# Mutations in a minibinder against a LytR/AlgR family response regulator

The target is a LytR/AlgR family response regulator transcription factor from Bacteroidales, possibly a single domain of it.

Target sequence: MRKISCIAIDDEPIALLVIKRFCERKGNMELTSFCEPRIGLEEIVRTKPDLVFLDIEMNGLSGLDVAKALPEKCTLVFTTAHAKYALEGFNLDAVDFLHKPIAYERFERAVEKAILHIKANKNEITHDVIQDTIVVKQDYSSINIPISDIFYI

Starting binder sequence: SSSYKYDFDDPESFIKIIKSYIKRIEKTDDPKLLEIVRQIIEAFEMDDIKELFKKAKKKMSKKQRIRFEKLLEKLIELAEKKEKKLKKKLKKKQ

Predicted structure:
Amino acid sequence: MRKISCIAIDDEPIALLVIKRFCERKGNMELTSFCEPRIGLEEIVRTKPDLVFLDIEMNGLSGLDVAKALPEKCTLVFTTAHAKYALEGFNLDAVDFLHKPIAYERFERAVEKAILHIKANKNEITHDVIQDTIVVKQDYSSINIPISDIFYI
Amino acid sequence: SSSYKYDFDDPESFIKIIKSYIKRIEKTDDPKLLEIVRQIIEAFEMDDIKELFKKAKKKMSKKQRIRFEKLLEKLIELAEKKEKKLKKKLKKKQ
């Protein structure tokens, strides 16, 4: 299974170190960290990671504002030092909400929820492609046609 | 310089982060620091973070390890003192 691509945005380096260590402990995760929310958002839009960890209270641009600008169906986990933001995170379709300081067990549970959400998004795309792929497999065994040419059914 | 990425495999990155926090904590009594100092105290007590520091220290010279440990001890002491000070200020405002 390919590693889960992750971006974390938090203007506190200590918070990013915690997330980095937890990603390493969990395994199968590739993390890129940003202290500047606008640069982090630009990279999310450009690279479309599987999972985003996003601090809410940052100088300049809040994590709630970053979340509103995220690509559709982006899998998001908020981090925050203030539990009061949980309702607002729910309204932005975050899969989980981690209160700092983050316990590893809570991080692990949030990632497990995120993996299910990532798979559900891929299953929607894969379901449509599976129908095309089934046709390609039959044609592939009978006709020597590149797969890319068949996806237009 | 203008890098927005952290190289957590570089021992100098840990020293730089610790020095930066020491300066911030010494500079001001901003109540917003309470949250930051709590994060520092909690993170540095975690076994996962201690393991990360052990890996970084393996890449350090003996002189660098001594300096790193002295900076870490200073940061923790400052964070604990600052936490107590800021808690008193919050109670005084209530």

All structures and effects on binding are computational predictions, not experimental measurements.

## I36L

I36L, in the binder's second helix, is predicted to leave binding about the same as in the starting design. Isoleucine and leucine are hydrophobic isomers, and each rests against target E12. The starting design remains the best so far.

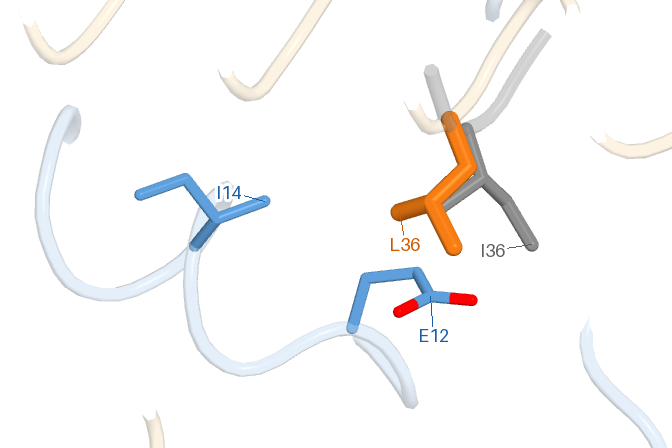
I36L near target E12 and I14, with the old side chain in gray, the new one in orange and target residues in blue. These views use one predicted model apiece and draw its polar contacts as dashes; only those that persist from model to model count as bonds in the text.

## S2N

Predicted binding is essentially unchanged by S2N. Neither polar side chain makes a lasting target contact from this position in the binder's N-terminal loop. Nearby, binder K5 loses its contact with target F34 at no evident cost. The mutation is not kept.

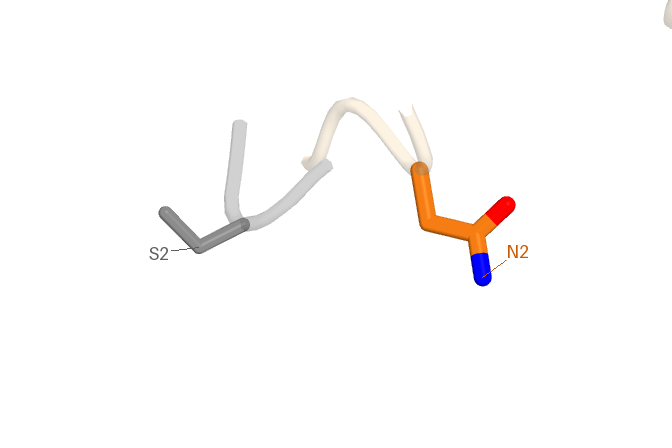
S2N, with the old binder overlaid on the new pose and no target residue close enough to draw.

## E51S

E51S, in the binder's third helix, also has little predicted effect. Glutamate only grazes target R21 here, as does serine, so there is little to lose. Binder K55 no longer sits close to the like-charged R21, but this brings no clear benefit, and E51 stays.

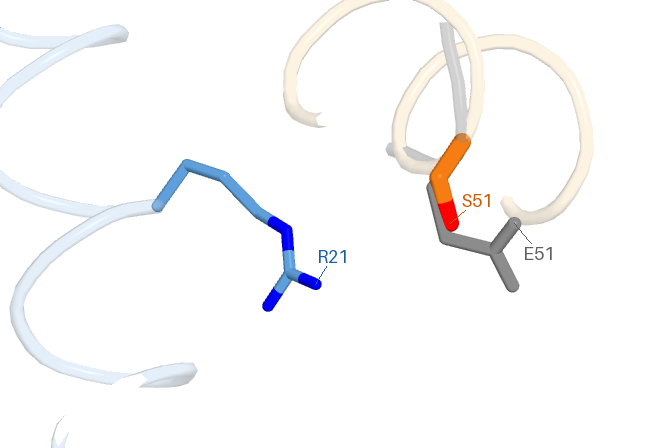
E51S beside target R21.

## Y6W

Y6W is predicted to weaken binding greatly and is discarded. From the binder's N-terminal loop, Y6 lies against target P13, L16 and C35. The tryptophan variant cannot be placed reliably on the target, so its contacts are unknown. The larger double ring may not fit the space that tyrosine occupies.

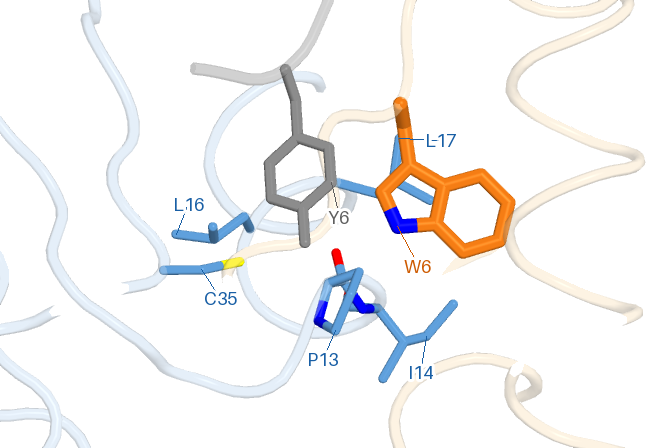
Y6W overlaid on the earlier design's pose, with target P13, I14, L16, L17 and C35.

## I40M

A large predicted weakening of binding follows I40M, in the binder's second helix. I40 only brushes target I14, and the variant has no dependable bound arrangement. Such a light contact does not explain the loss, although a flexible methionine might disturb the binder's own packing. I40 is retained.

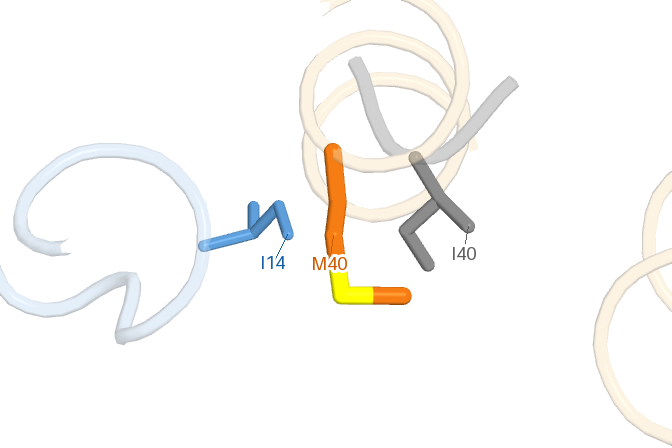
I40M overlaid on the earlier design's pose, near target I14.

## L52H

L52H, in the binder's third helix, is predicted to strengthen binding greatly. Leucine contacts target L17, whereas histidine lies against both L17 and R21. Elsewhere, binder F8 gains contact with target P13, and binder D48 loses its salt bridge to R21. A flat, polar ring may suit this boundary between hydrophobic and charged side chains. This variant becomes the best design so far.

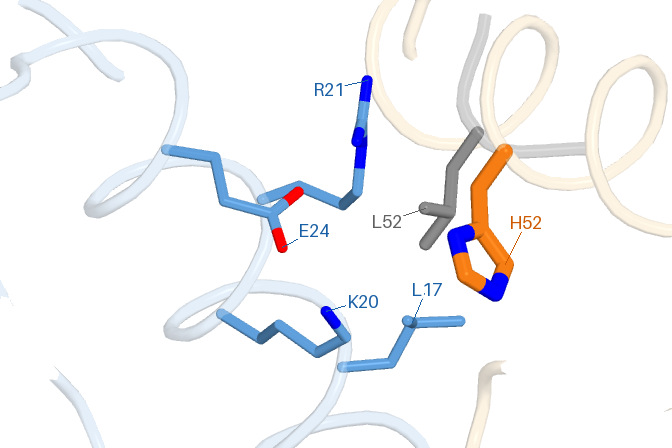
L52H with target L17, K20, R21 and E24.

## Q39W

Q39W is predicted to weaken binding sharply relative to the L52H design. Glutamine, in the binder's second helix, rests against target K100. Tryptophan also reaches target A15 and P101, but binder E35 loses contact with target A81. The bulky ring may push the helix out of place, or suit the lysine less well than a polar amide does. A broader contact is not necessarily a better one, and Q39 stays.

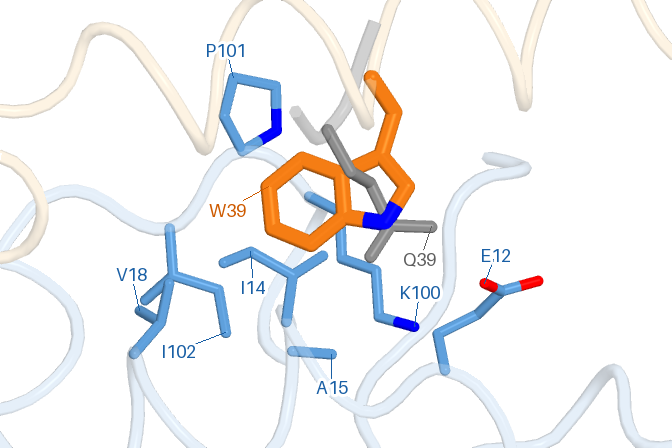
Q39W among target E12, I14, A15, V18, K100, P101 and I102.

## E80K

E80K, a charge reversal in the binder's fourth helix, is predicted to strengthen binding. Neither residue touches the target consistently, and the only other change is that binder D48 stops packing against target R21. These contacts do not explain the gain. The best design so far now carries both L52H and E80K.

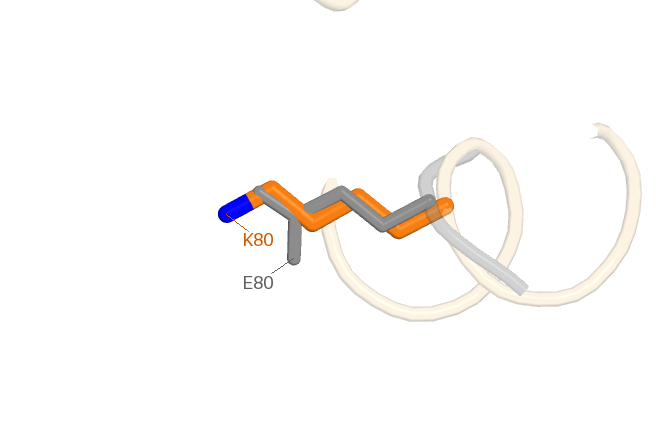
E80K, with no target residue close enough to draw.

## F8V

Predicted binding weakens greatly with F8V. The phenylalanine extends from the binder's N-terminal loop across target P13, L16, L17 and K20, while the short valine only skims K20. Binder Y4 also loses its backbone hydrogen bond to target C35, and binder D48 its contact with target F22. A new contact between binder I49 and target R21 does not compensate. The ring probably both covers hydrophobic surface and anchors the loop, and F8 is kept.

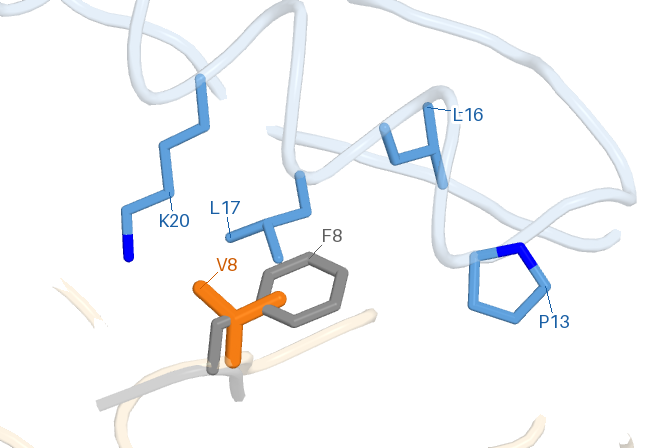
F8V with target P13, L16, L17 and K20.

## I36L with L52H and E80K

Made in the best design so far, I36L is predicted to weaken binding and is rejected. Both isomers still contact target E12, but binder F14 loses its hold on target L17. The different branching may shift the binder's helices slightly. A mutation that is neutral in one background can thus carry a cost in another.

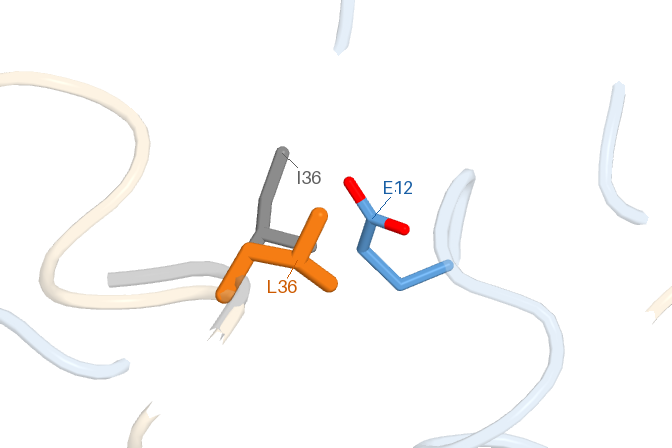
I36L beside target E12.

## S2N with L52H and E80K

S2N again makes no appreciable difference to predicted binding. Neither serine nor asparagine engages the target steadily, which is consistent with a loop position outside the interface. The binder keeps S2.

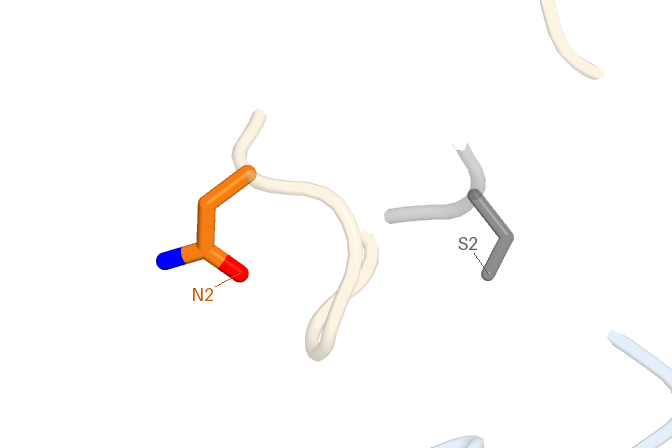
S2N, with the old binder laid onto the new pose and no target residue near enough to show.

## Y21L

Y21L, in the binder's first helix, is predicted to weaken binding severely. Tyrosine packs against target P13 and I14 and forms hydrogen bonds with target E12 and the backbone of I14. Leucine has neither the ring nor the hydroxyl, and no reliable complex emerges for this variant. Hydrophobicity alone appears insufficient here, and Y21 remains.

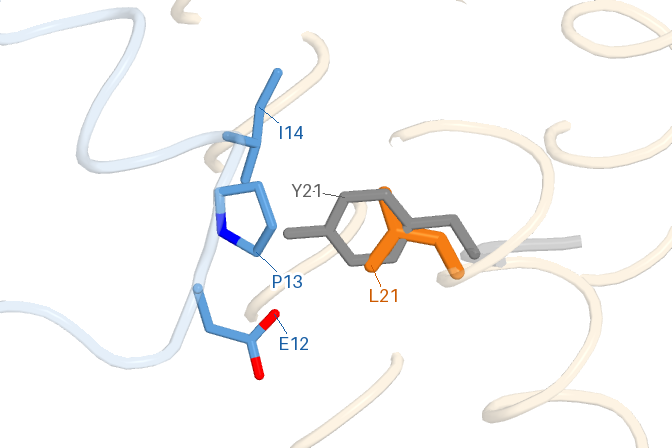
Y21L overlaid on the earlier design's pose, with target E12, P13 and I14.

## E42G

E42G leaves predicted binding about level with the best design so far. Glutamate, in the binder's second helix, leans on target P101, which glycine scarcely reaches. Binder F8 also loses contact with target K20. Neither contact appears essential, but the mutation offers no gain and is not adopted.

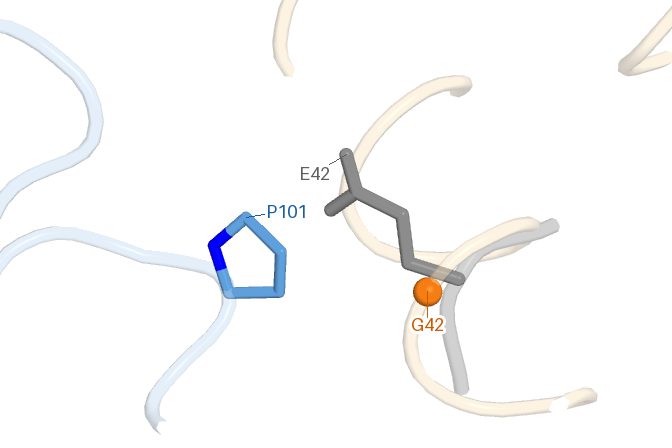
E42G beside target P101.

## E51Q

E51Q is predicted to neither strengthen nor weaken binding appreciably. In the best design so far, binder E51 forms a salt bridge with target R21, and glutamine replaces it with a hydrogen bond. As with serine earlier, the negative charge seems dispensable. E51 is left in place.

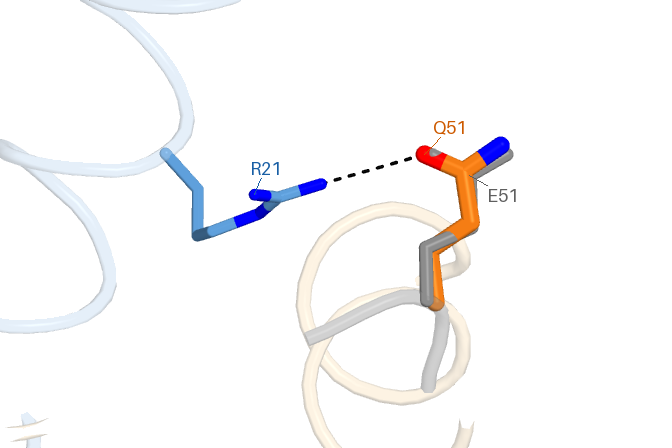
E51Q beside target R21.

## H52L

Restoring leucine with H52L is predicted to weaken binding. This time leucine contacts both target L17 and R21, so merely reaching R21 cannot explain histidine's advantage. Binder D48 regains its packing and salt bridge with R21, and binder I40 meets target I14, but binder F8 loses target P13. That last contact accompanies histidine in both comparisons, suggesting that H52 helps seat the wider interface. H52 is retained.

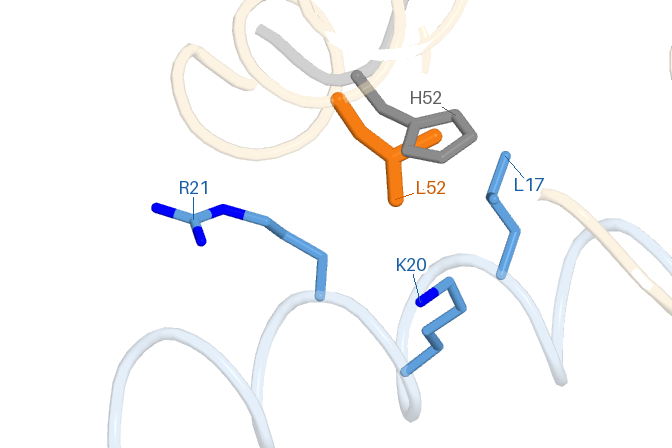
H52L with target L17, K20 and R21.

## K55N

Predicted binding is much the same with K55N. The lysine, in the binder's third helix, sits near the positive charges of target K20 and R21, whereas neutral asparagine only brushes R21. Removing a like charge might be expected to help, but water may already screen the repulsion. The mutation is not carried forward.

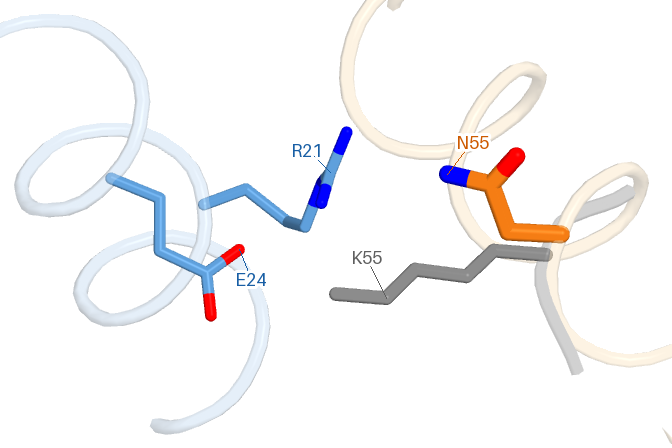
K55N near target R21 and E24.

## R24Y

R24Y, in the binder's first helix, is predicted to weaken binding. Arginine forms a salt bridge with target E12, which tyrosine gives up for a glancing contact with target N59. Binder D30 gains a hydrogen bond to N59, and binder K32 gains a salt bridge to target D11 and a hydrogen bond to the backbone of target E57. Binder F14, however, loses target L17. The binder seems to shift toward polar contacts that do not repay these losses, so R24 stays.

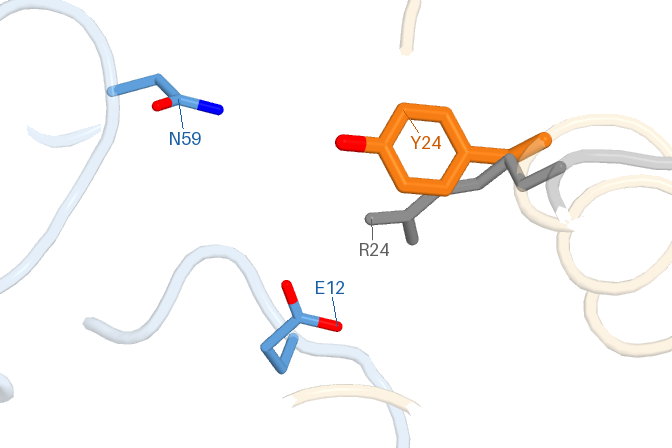
R24Y with target E12 and N59.

## Y21H

Y21H is predicted to weaken binding greatly and is not kept. Histidine retains a hydrogen bond to target E12 and packs against E12 and P13, but loses both the packing and the backbone hydrogen bond with target I14. Binder A43 loses I14 too. New contacts from binder R24, I40 and D48, to the target's D11 backbone, I14 and R21 respectively, do not make up for this. Together with Y21L, the result suggests that the site needs tyrosine's combination of reach, ring and hydroxyl.

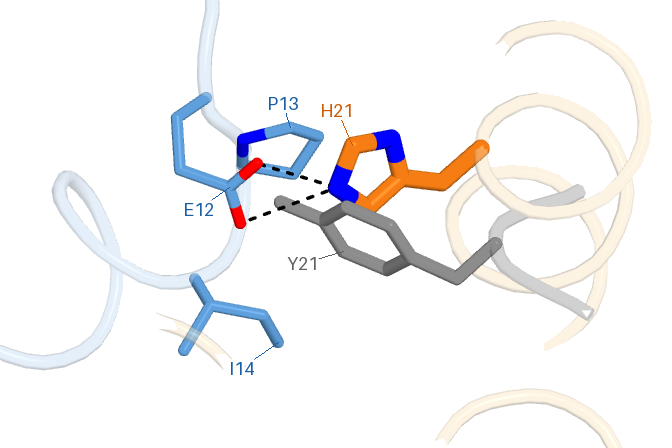
Y21H with target E12, P13 and I14.

## The final design and what the target favors

The best design overall carries L52H and E80K. It is predicted to bind much more strongly than the starting design, and its interface is modelled with confidence.

Final binder sequence: SSSYKYDFDDPESFIKIIKSYIKRIEKTDDPKLLEIVRQIIEAFEMDDIKEHFKKAKKKMSKKQRIRFEKLLEKLIELAKKKEKKLKKKLKKKQ

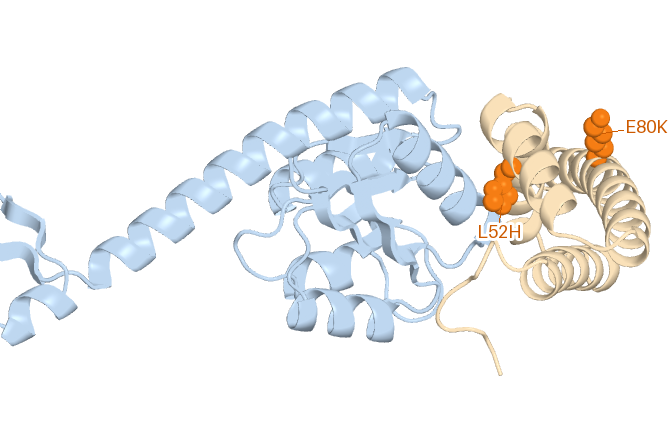
The whole final complex, with the target in pale blue, the binder in pale orange and the side chains that differ from the start as orange spheres.

The predictions favor a binder that covers the hydrophobic helical surface formed by target P13, I14, L16, L17, V18 and F22. Aromatic residues at binder positions 6, 8 and 21 appear to carry much of this interface: tyrosine at 6, phenylalanine at 8, and at 21 a tyrosine that both packs and forms hydrogen bonds. Binder F14, I17, A43, M46 and I49 complete the nonpolar cover, though their individual roles are untested.

Around this patch, the predictions favor arginine at binder position 24 to pair with target E12, histidine over leucine at 52 beside target L17 and R21, and glutamine at 39, which hydrogen bonds to target K100 in the final model. They also prefer isoleucine at binder positions 36 and 40 and lysine at 80, for reasons the direct contacts do not reveal. Binder positions 2, 42, 51 and 55 tolerate the substitutions tried.

The changes to avoid, by these predictions, are tryptophan at binder position 6 or 39, methionine at 40, smaller side chains at 8 or 21, and giving up the salt bridge to target E12 for polar contacts farther out.